The starting design is a 124-residue nanobody (VHH) that sits across an N-terminal strand and a neighbouring helix of its target, the anti-sigma F factor antagonist from Eubacteriales.

Target sequence: MDKVQLKYETNNNTLIVELEGELDHHVAEDIRIELDDIIERKRIRNLIFDMGLLHFMDSSGIGVIMGRYKNISKLGGKVAVVEVPDKIDKIFTLAGLYRIVEKYQNKREAINRM

Starting design: AVQLQASGGGFVQPGGSLRLSCAASGFTPDINKMGWFRQAPGKEREFVSYIYLLTGKTYYEDSVKGRFTISRDNSKNTVYLQMNSLRAEDTATYYCAASDGYLNTNPLRMFDYWGQGTQVTVSS

Here is the predicted structure of the unmutated complex.
Amino acid sequence: MDKVQLKYETNNNTLIVELEGELDHHVAEDIRIELDDIIERKRIRNLIFDMGLLHFMDSSGIGVIMGRYKNISKLGGKVAVVEVPDKIDKIFTLAGLYRIVEKYQNKREAINRM
Amino acid sequence: AVQLQASGGGFVQPGGSLRLSCAASGFTPDINKMGWFRQAPGKEREFVSYIYLLTGKTYYEDSVKGRFTISRDNSKNTVYLQMNSLRAEDTATYYCAASDGYLNTNPLRMFDYWGQGTQVTVSS
């Protein structure tokens, strides 16, 4: 059984990343490298993380999101999270993540409102 | 569709070296990684190495670290596998593979495009 999986889709200059499985320190660097490659290669300016299939995250995962926010915001873009499970939402709230990233119900809402 | 042509296999004595090449054609704009896998008769296909085409970041299976080196030449749409200090257990068909931006902790599930392979035989 796979520990983590990322799938991608693009809408203009917005990248939608579907996270599945567990996002922890074992995979965080690999995810960071993969995301930075796609963001540069496809000239991405906005980023949506779809959390609907994510069932675990630690502080390394917060770091992945915050690092992409830092880079995307330098380009004038936005970062959002969607489909956030209740357990993950509590982690995001305690980490103060919603001060810098936006939360929407689903990716369609995020694309429309960002 | 992406087409991958692997070459450079052959017969070599233990301790010898070989250099494999994989030329890609019919590229889609989404290919971001290329790599090498191998399969010995009666065994499952196993991960050897892959490289990110943009940055050159590399990954290796533990048993080949220090002996094998993956590299790329983006001007030729080609990746290479330099295999040094070859051993009998390295005998296998080596397959080139490519990925279009899909990440999975199981490397076999990251690659959707596969070449036909090239035979490497290490024997005295």

Residues are numbered sequentially along each chain, not by an antibody scheme. All structures and changes in binding described here are computational predictions, not experimental observations.

CDR3 runs along the strand, where binder L103 and T105 form backbone hydrogen bonds with target L6 and V4, and binder Y102 and N104 hydrogen-bond to target Q5. CDR2 covers the helix, with binder Y52 against target I33, E34 and D37, flanked by binder L54, K57 and Y59. In CDR1, binder D30 and K33 form salt bridges with target K42 and E34, respectively. Each round makes substitutions in the incumbent, the best nanobody so far.

Round 1 makes K57->Y, and the modelled interaction gets weaker. The lysine rests against target I33, presumably through the aliphatic part of its side chain. A tyrosine could in principle cover the same surface, but the variant cannot be placed reliably on the target, so contacts do not explain the loss. The starting design is kept.

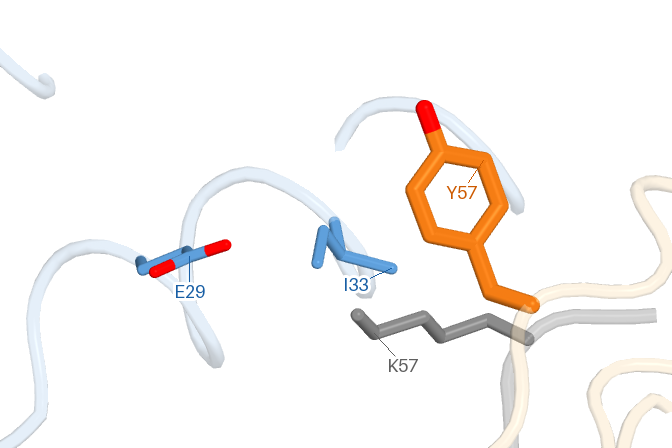
K57->Y is shown with the old side chain in gray, the new one in orange, and target E29 and I33 in blue. The close-ups each come from a single predicted structure, whose polar contacts are dashed; a bond that most other predictions lack is treated as absent in the text.

Round 2 combines Y52->A with K57->V and is predicted to diminish binding greatly. Binder Y52 lies across the helix and hydrogen-bonds to target E34, while K57 touches target I33. No dependable pose emerges. Removing the ring and its hydroxyl is a plausible cause, although the valine may contribute, and neither substitution is retained.

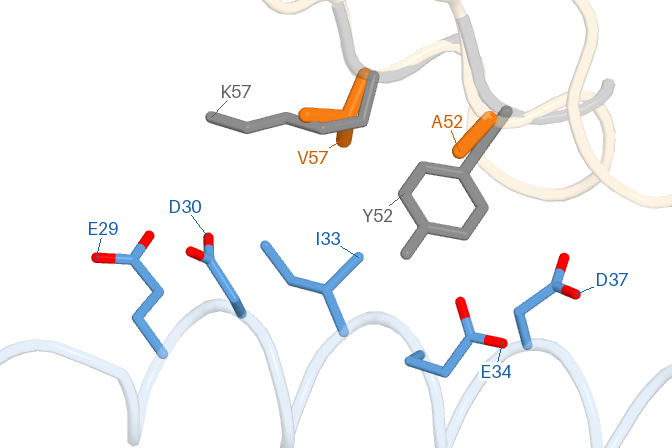
Y52->A and K57->V are overlaid on the earlier design's pose, beside target E29, D30, I33, E34 and D37.

With G101->Q in round 3, the modelled interaction gets much weaker. The glycine only grazes target Y8, E34, I38 and R41, and the variant's placement is uncertain. There may be little room for a side chain here, or CDR3 may need a backbone shape that glycine adopts more easily. Glycine stays.

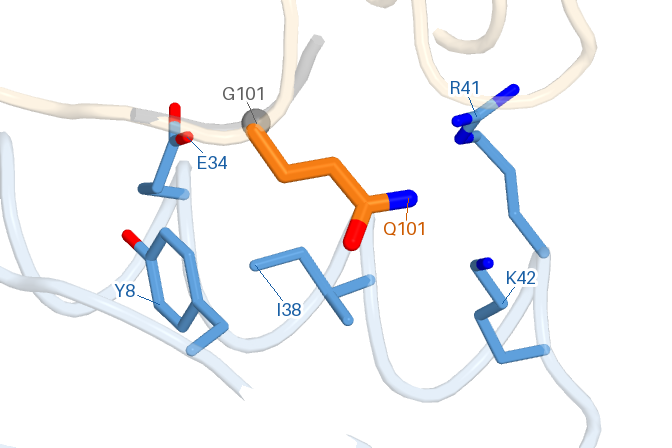
G101->Q is shown among target Y8, E34, I38, R41 and K42.

Round 4 pairs D30->Y with Y52->N, and predicted binding falls steeply. A neutral tyrosine cannot keep the salt bridge from binder D30 to target K42, and asparagine offers far less surface than Y52 for covering the helix. Either could matter, but the variant has no trustworthy pose and the effects cannot be separated. The pair is dropped.

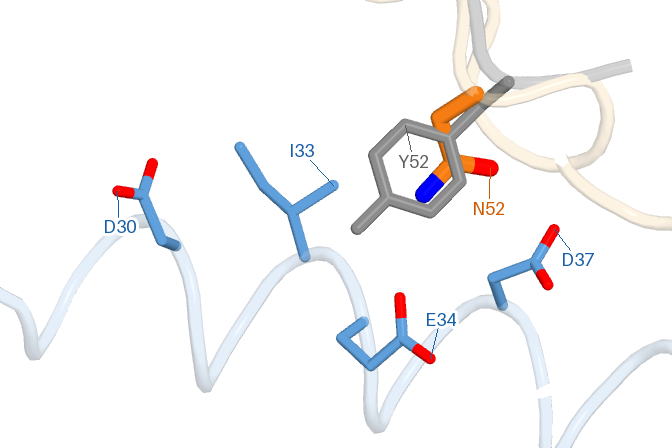
Y52->N is superimposed on the earlier design's pose, with target D30, I33, E34 and D37.

In round 5, Y52->P alone is predicted to diminish binding sharply. Proline has neither the aromatic face that meets the helix nor the hydroxyl that can bond to target E34, and it may also distort the backbone leading into CDR2. These remain inferences, since no bound arrangement is well defined. The incumbent is unchanged.

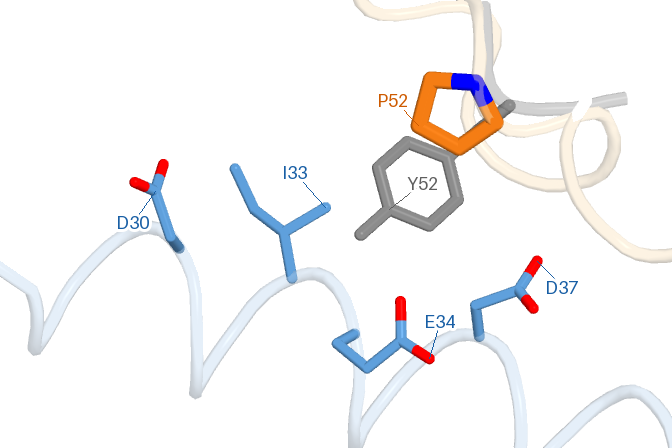
Y52->P is laid onto the earlier design's pose near target D30, I33, E34 and D37.

Round 6 tests Y52->R, and the modelled interaction gets weaker. Arginine might seem suited to the acidic target E34 and D37 that the tyrosine touches, yet the variant finds no reliable placement. The loss is smaller than with proline, perhaps because a long side chain with a flat, hydrogen-bonding tip partly imitates tyrosine. Y52 is kept.

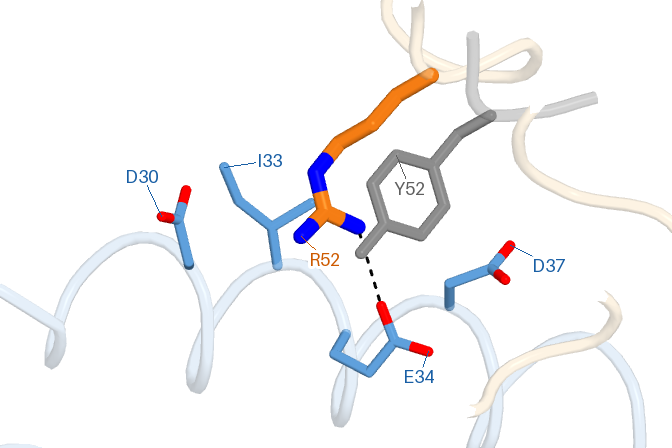
Y52->R appears alongside target D30, I33, E34 and D37.

Round 7 introduces L103->W, which is predicted to boost binding greatly. Tryptophan preserves the leucine's backbone hydrogen bond to target L6 and its packing against L6, I31 and E34, and extends to target V4 and D30. Elsewhere, binder L54 gains contact with target R41, and binder T105 adds a hydrogen bond to the backbone of target V4. An aromatic ring probably fills the space between strand and helix better than leucine does. This variant becomes the incumbent.

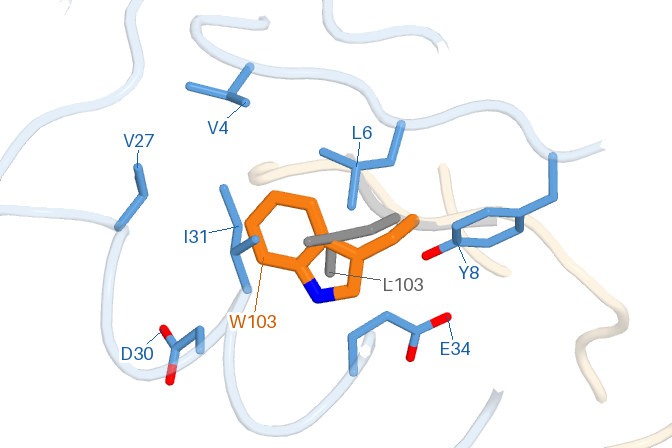
L103->W is shown with target V4, L6, Y8, V27, D30, I31 and E34.

In round 8, W103->Y and R109->K together make the modelled interaction stronger. Tyrosine gives up the contacts with target V4 and D30 but keeps the backbone bond and the packing against L6, I31 and E34. Binder R109, paired with target D2 at the start, merely brushes target Q5 in the incumbent, whereas K109 lies against D2 and restores the salt bridge. The gain could come from either substitution, and both are carried forward.

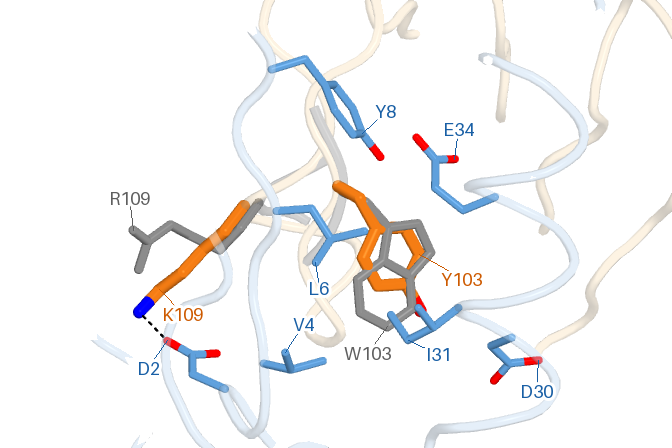
W103->Y and R109->K are shown with target residues including D2, L6, I31 and E34.

N106->S, in round 9, is predicted to diminish binding. The incumbent's asparagine hydrogen-bonds to target D2, whereas serine holds no lasting contact, probably because it is too short to reach. Binder Y103 picks up a contact with target D30, which apparently does not compensate. Asparagine is retained.

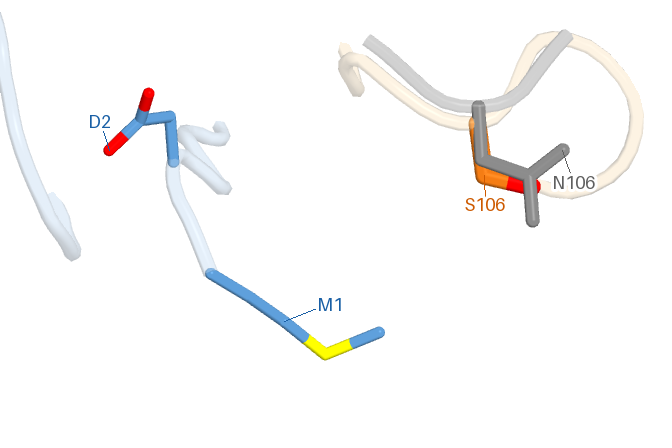
N106->S is shown next to target M1 and D2.

Round 10 makes L54->Q and G101->A, and the modelled interaction gets much weaker. Leucine leans on target E40 and R41; glutamine keeps only E40, adding a hydrogen bond to it. Glycine skims target Y8, E34 and R41, and alanine only Y8. Binder N32 gains a hydrogen bond to target E34, but binder Y103 loses target I31. The added methyl group may displace CDR3, which would agree with round 3, though the glutamine could share responsibility. Neither is kept.

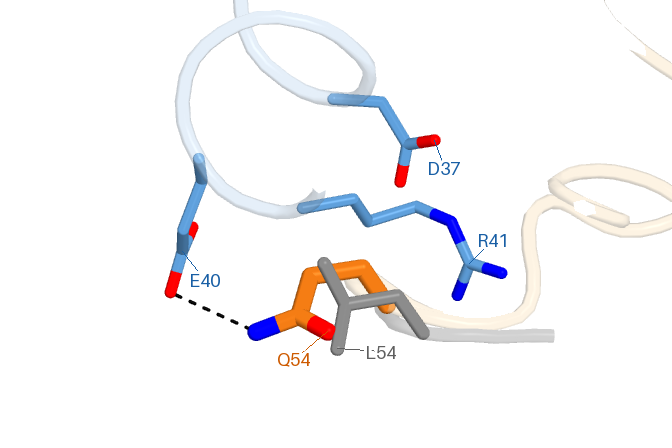
L54->Q is shown beside target D37, E40 and R41.

Round 11 applies K57->Y to the current incumbent, and predicted binding is essentially unchanged. Tyrosine rests on target I33 just as lysine does, while binder Y102 loses its hydrogen bond and packing with target Q5. The contrast with round 1 suggests that this substitution's effect depends on the rest of the interface. The incumbent stands.

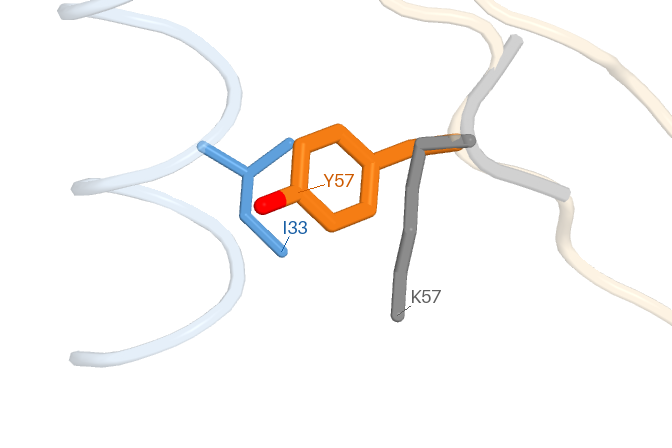
K57->Y is shown with target I33.

In round 12, K57->S with Y103->L is predicted to diminish binding substantially. Serine offers little to cover target I33, and leucine removes the ring that meets target L6, I31 and E34. A cost for leucine would fit round 7, but the variant's pose is unresolved and the loss cannot be assigned to one substitution. Both are discarded.

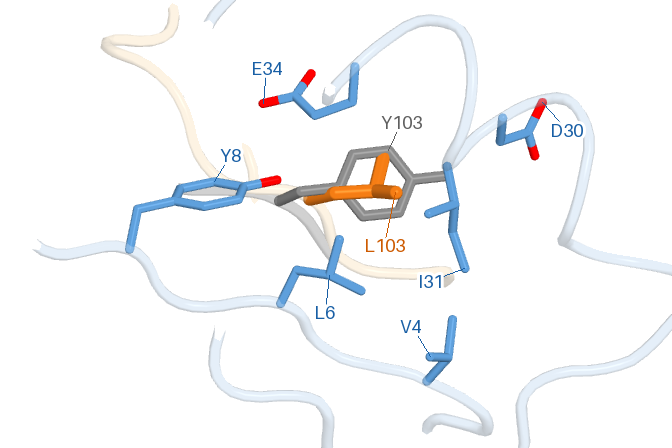
Y103->L appears among target V4, L6, Y8, D30, I31 and E34.

Round 13 couples Y103->L with N104->R, and the modelled interaction gets far weaker. Besides losing the ring, the binder exchanges a compact amide, hydrogen-bonded to target Q5, for a long charged side chain. No convincing pose results. Leucine is the common element with round 12, which casts suspicion on it without clearing the arginine. The incumbent remains.

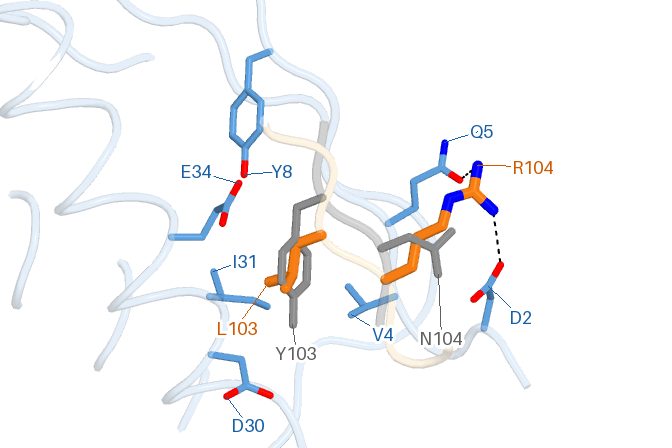
Y103->L and N104->R are shown with target residues including V4, Q5, I31 and E34.

Y59->D follows in round 14 and is predicted to diminish binding. The tyrosine lies against target D30 and hydrogen-bonds to it, whereas aspartate makes no persistent contact. It is probably too short, and its charge may be repelled by that carboxylate. Binder Y103 also loses touch with target I31. Y59 is kept.

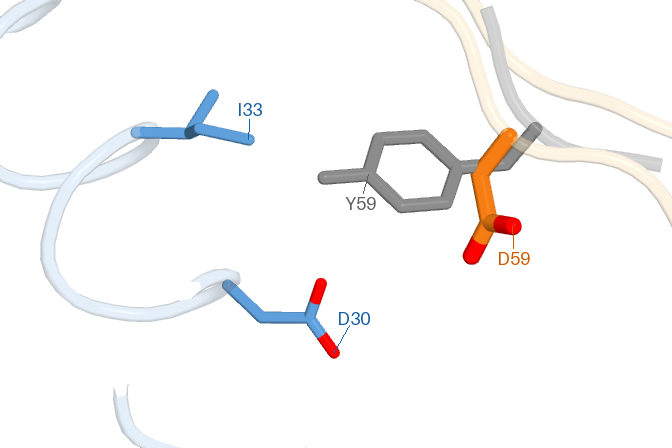
Y59->D is shown near target D30 and I33.

Round 15 makes Y103->N, and the modelled interaction gets much weaker. Asparagine could in principle keep the backbone bond to target L6, but it is small and polar where tyrosine covers the hydrophobic L6 and I31. The variant cannot be positioned with confidence, which suggests that backbone pairing needs support from side-chain packing. Y103 stays.

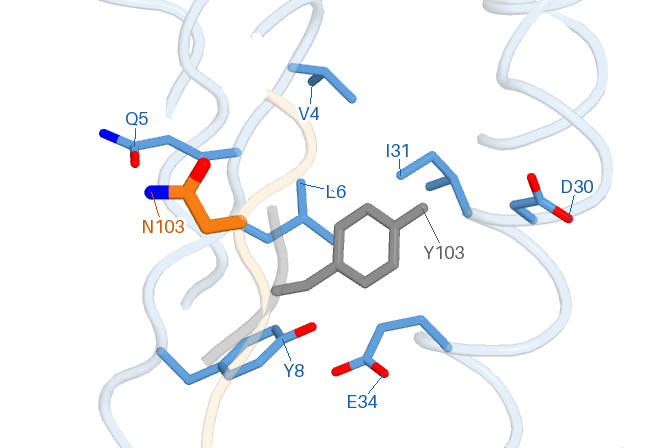
Y103->N is overlaid on the earlier design's pose, with target residues including L6, Y8, I31 and E34.

Round 16 combines T55->R with K57->Y and is predicted to boost binding. Threonine hardly reaches target D37, whereas the longer, positively charged arginine forms a salt bridge with target E40. Tyrosine takes over the lysine's contact with target I33. Because K57->Y alone is neutral on this same incumbent in round 11, the arginine is the likely source of the gain. Both substitutions enter the new incumbent.

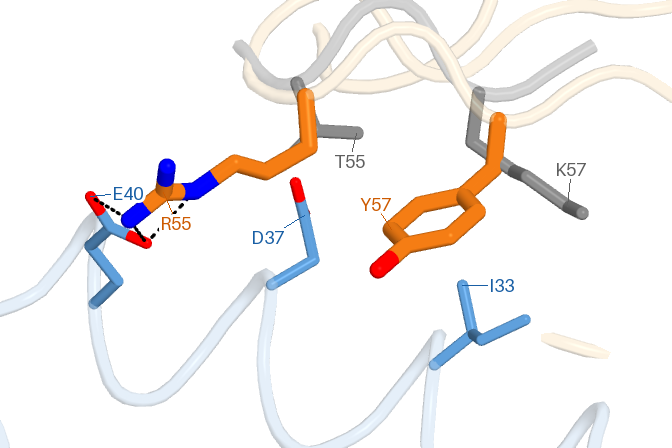
T55->R and K57->Y are shown with target I33, D37 and E40.

In round 17, D30->W and Y102->K leave the modelled interaction about as strong as before. Binder D30's salt bridges with target R41 and K42 give way to tryptophan packing against K42. Binder Y102 hydrogen-bonds to target Q5 and lies along Q5 and K7, whereas lysine only brushes target L6, Y8 and E34. A new backbone hydrogen bond from binder I31 to target R41 may offset some of these losses, but the contacts do not fully explain the even result. The incumbent is retained.

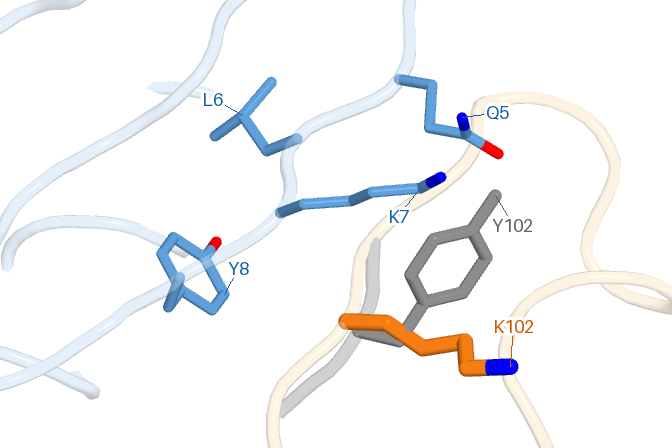
Y102->K is shown beside target Q5, L6, K7 and Y8.

The best design overall is the one from round 16, which differs from the start by T55->R, K57->Y, L103->Y and R109->K. Its interface is modelled with confidence, and it is predicted to bind much more strongly than the starting design.

Final design: AVQLQASGGGFVQPGGSLRLSCAASGFTPDINKMGWFRQAPGKEREFVSYIYLLRGYTYYEDSVKGRFTISRDNSKNTVYLQMNSLRAEDTATYYCAASDGYYNTNPLKMFDYWGQGTQVTVSS

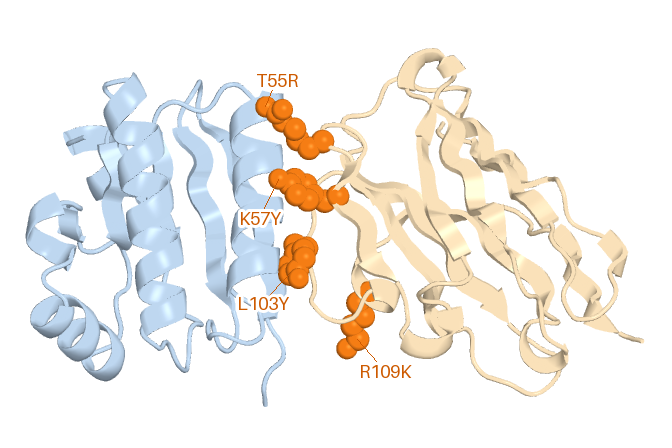
The whole final complex is shown with the target in pale blue, the binder in pale orange, and the side chains that differ from the start as orange spheres.

Against this target, the predictions favor a CDR3 that pairs with the strand through the backbone of binder positions 103 and 105, and that places an aromatic side chain at 103 against target L6, I31 and E34. Tyrosine and tryptophan both serve, and they are never compared in isolation. Nearby, the preferred binder residues are glycine at 101 and asparagine at 106, while N104 supplies a hydrogen bond to target Q5. Lysine at 109 is compatible, but its own contribution is uncertain, and its salt bridge to target D2 is not among the final contacts.

Along the helix, the predictions favor tyrosines at binder positions 52 and 59, which combine packing with hydrogen bonds to target E34 and D30. Positive side chains complement this acidic face, with binder K33 meeting target E34 and binder R55 meeting target E40. Once the rest of the interface is in place, either lysine or tyrosine at 57 can cover target I33, and binder positions 30 and 102 tolerate at least one joint replacement. The predictions argue against replacing Y52, adding a side chain at 101, giving up the ring at 103, shortening N106, or putting a short acidic residue at 59, opposite target D30.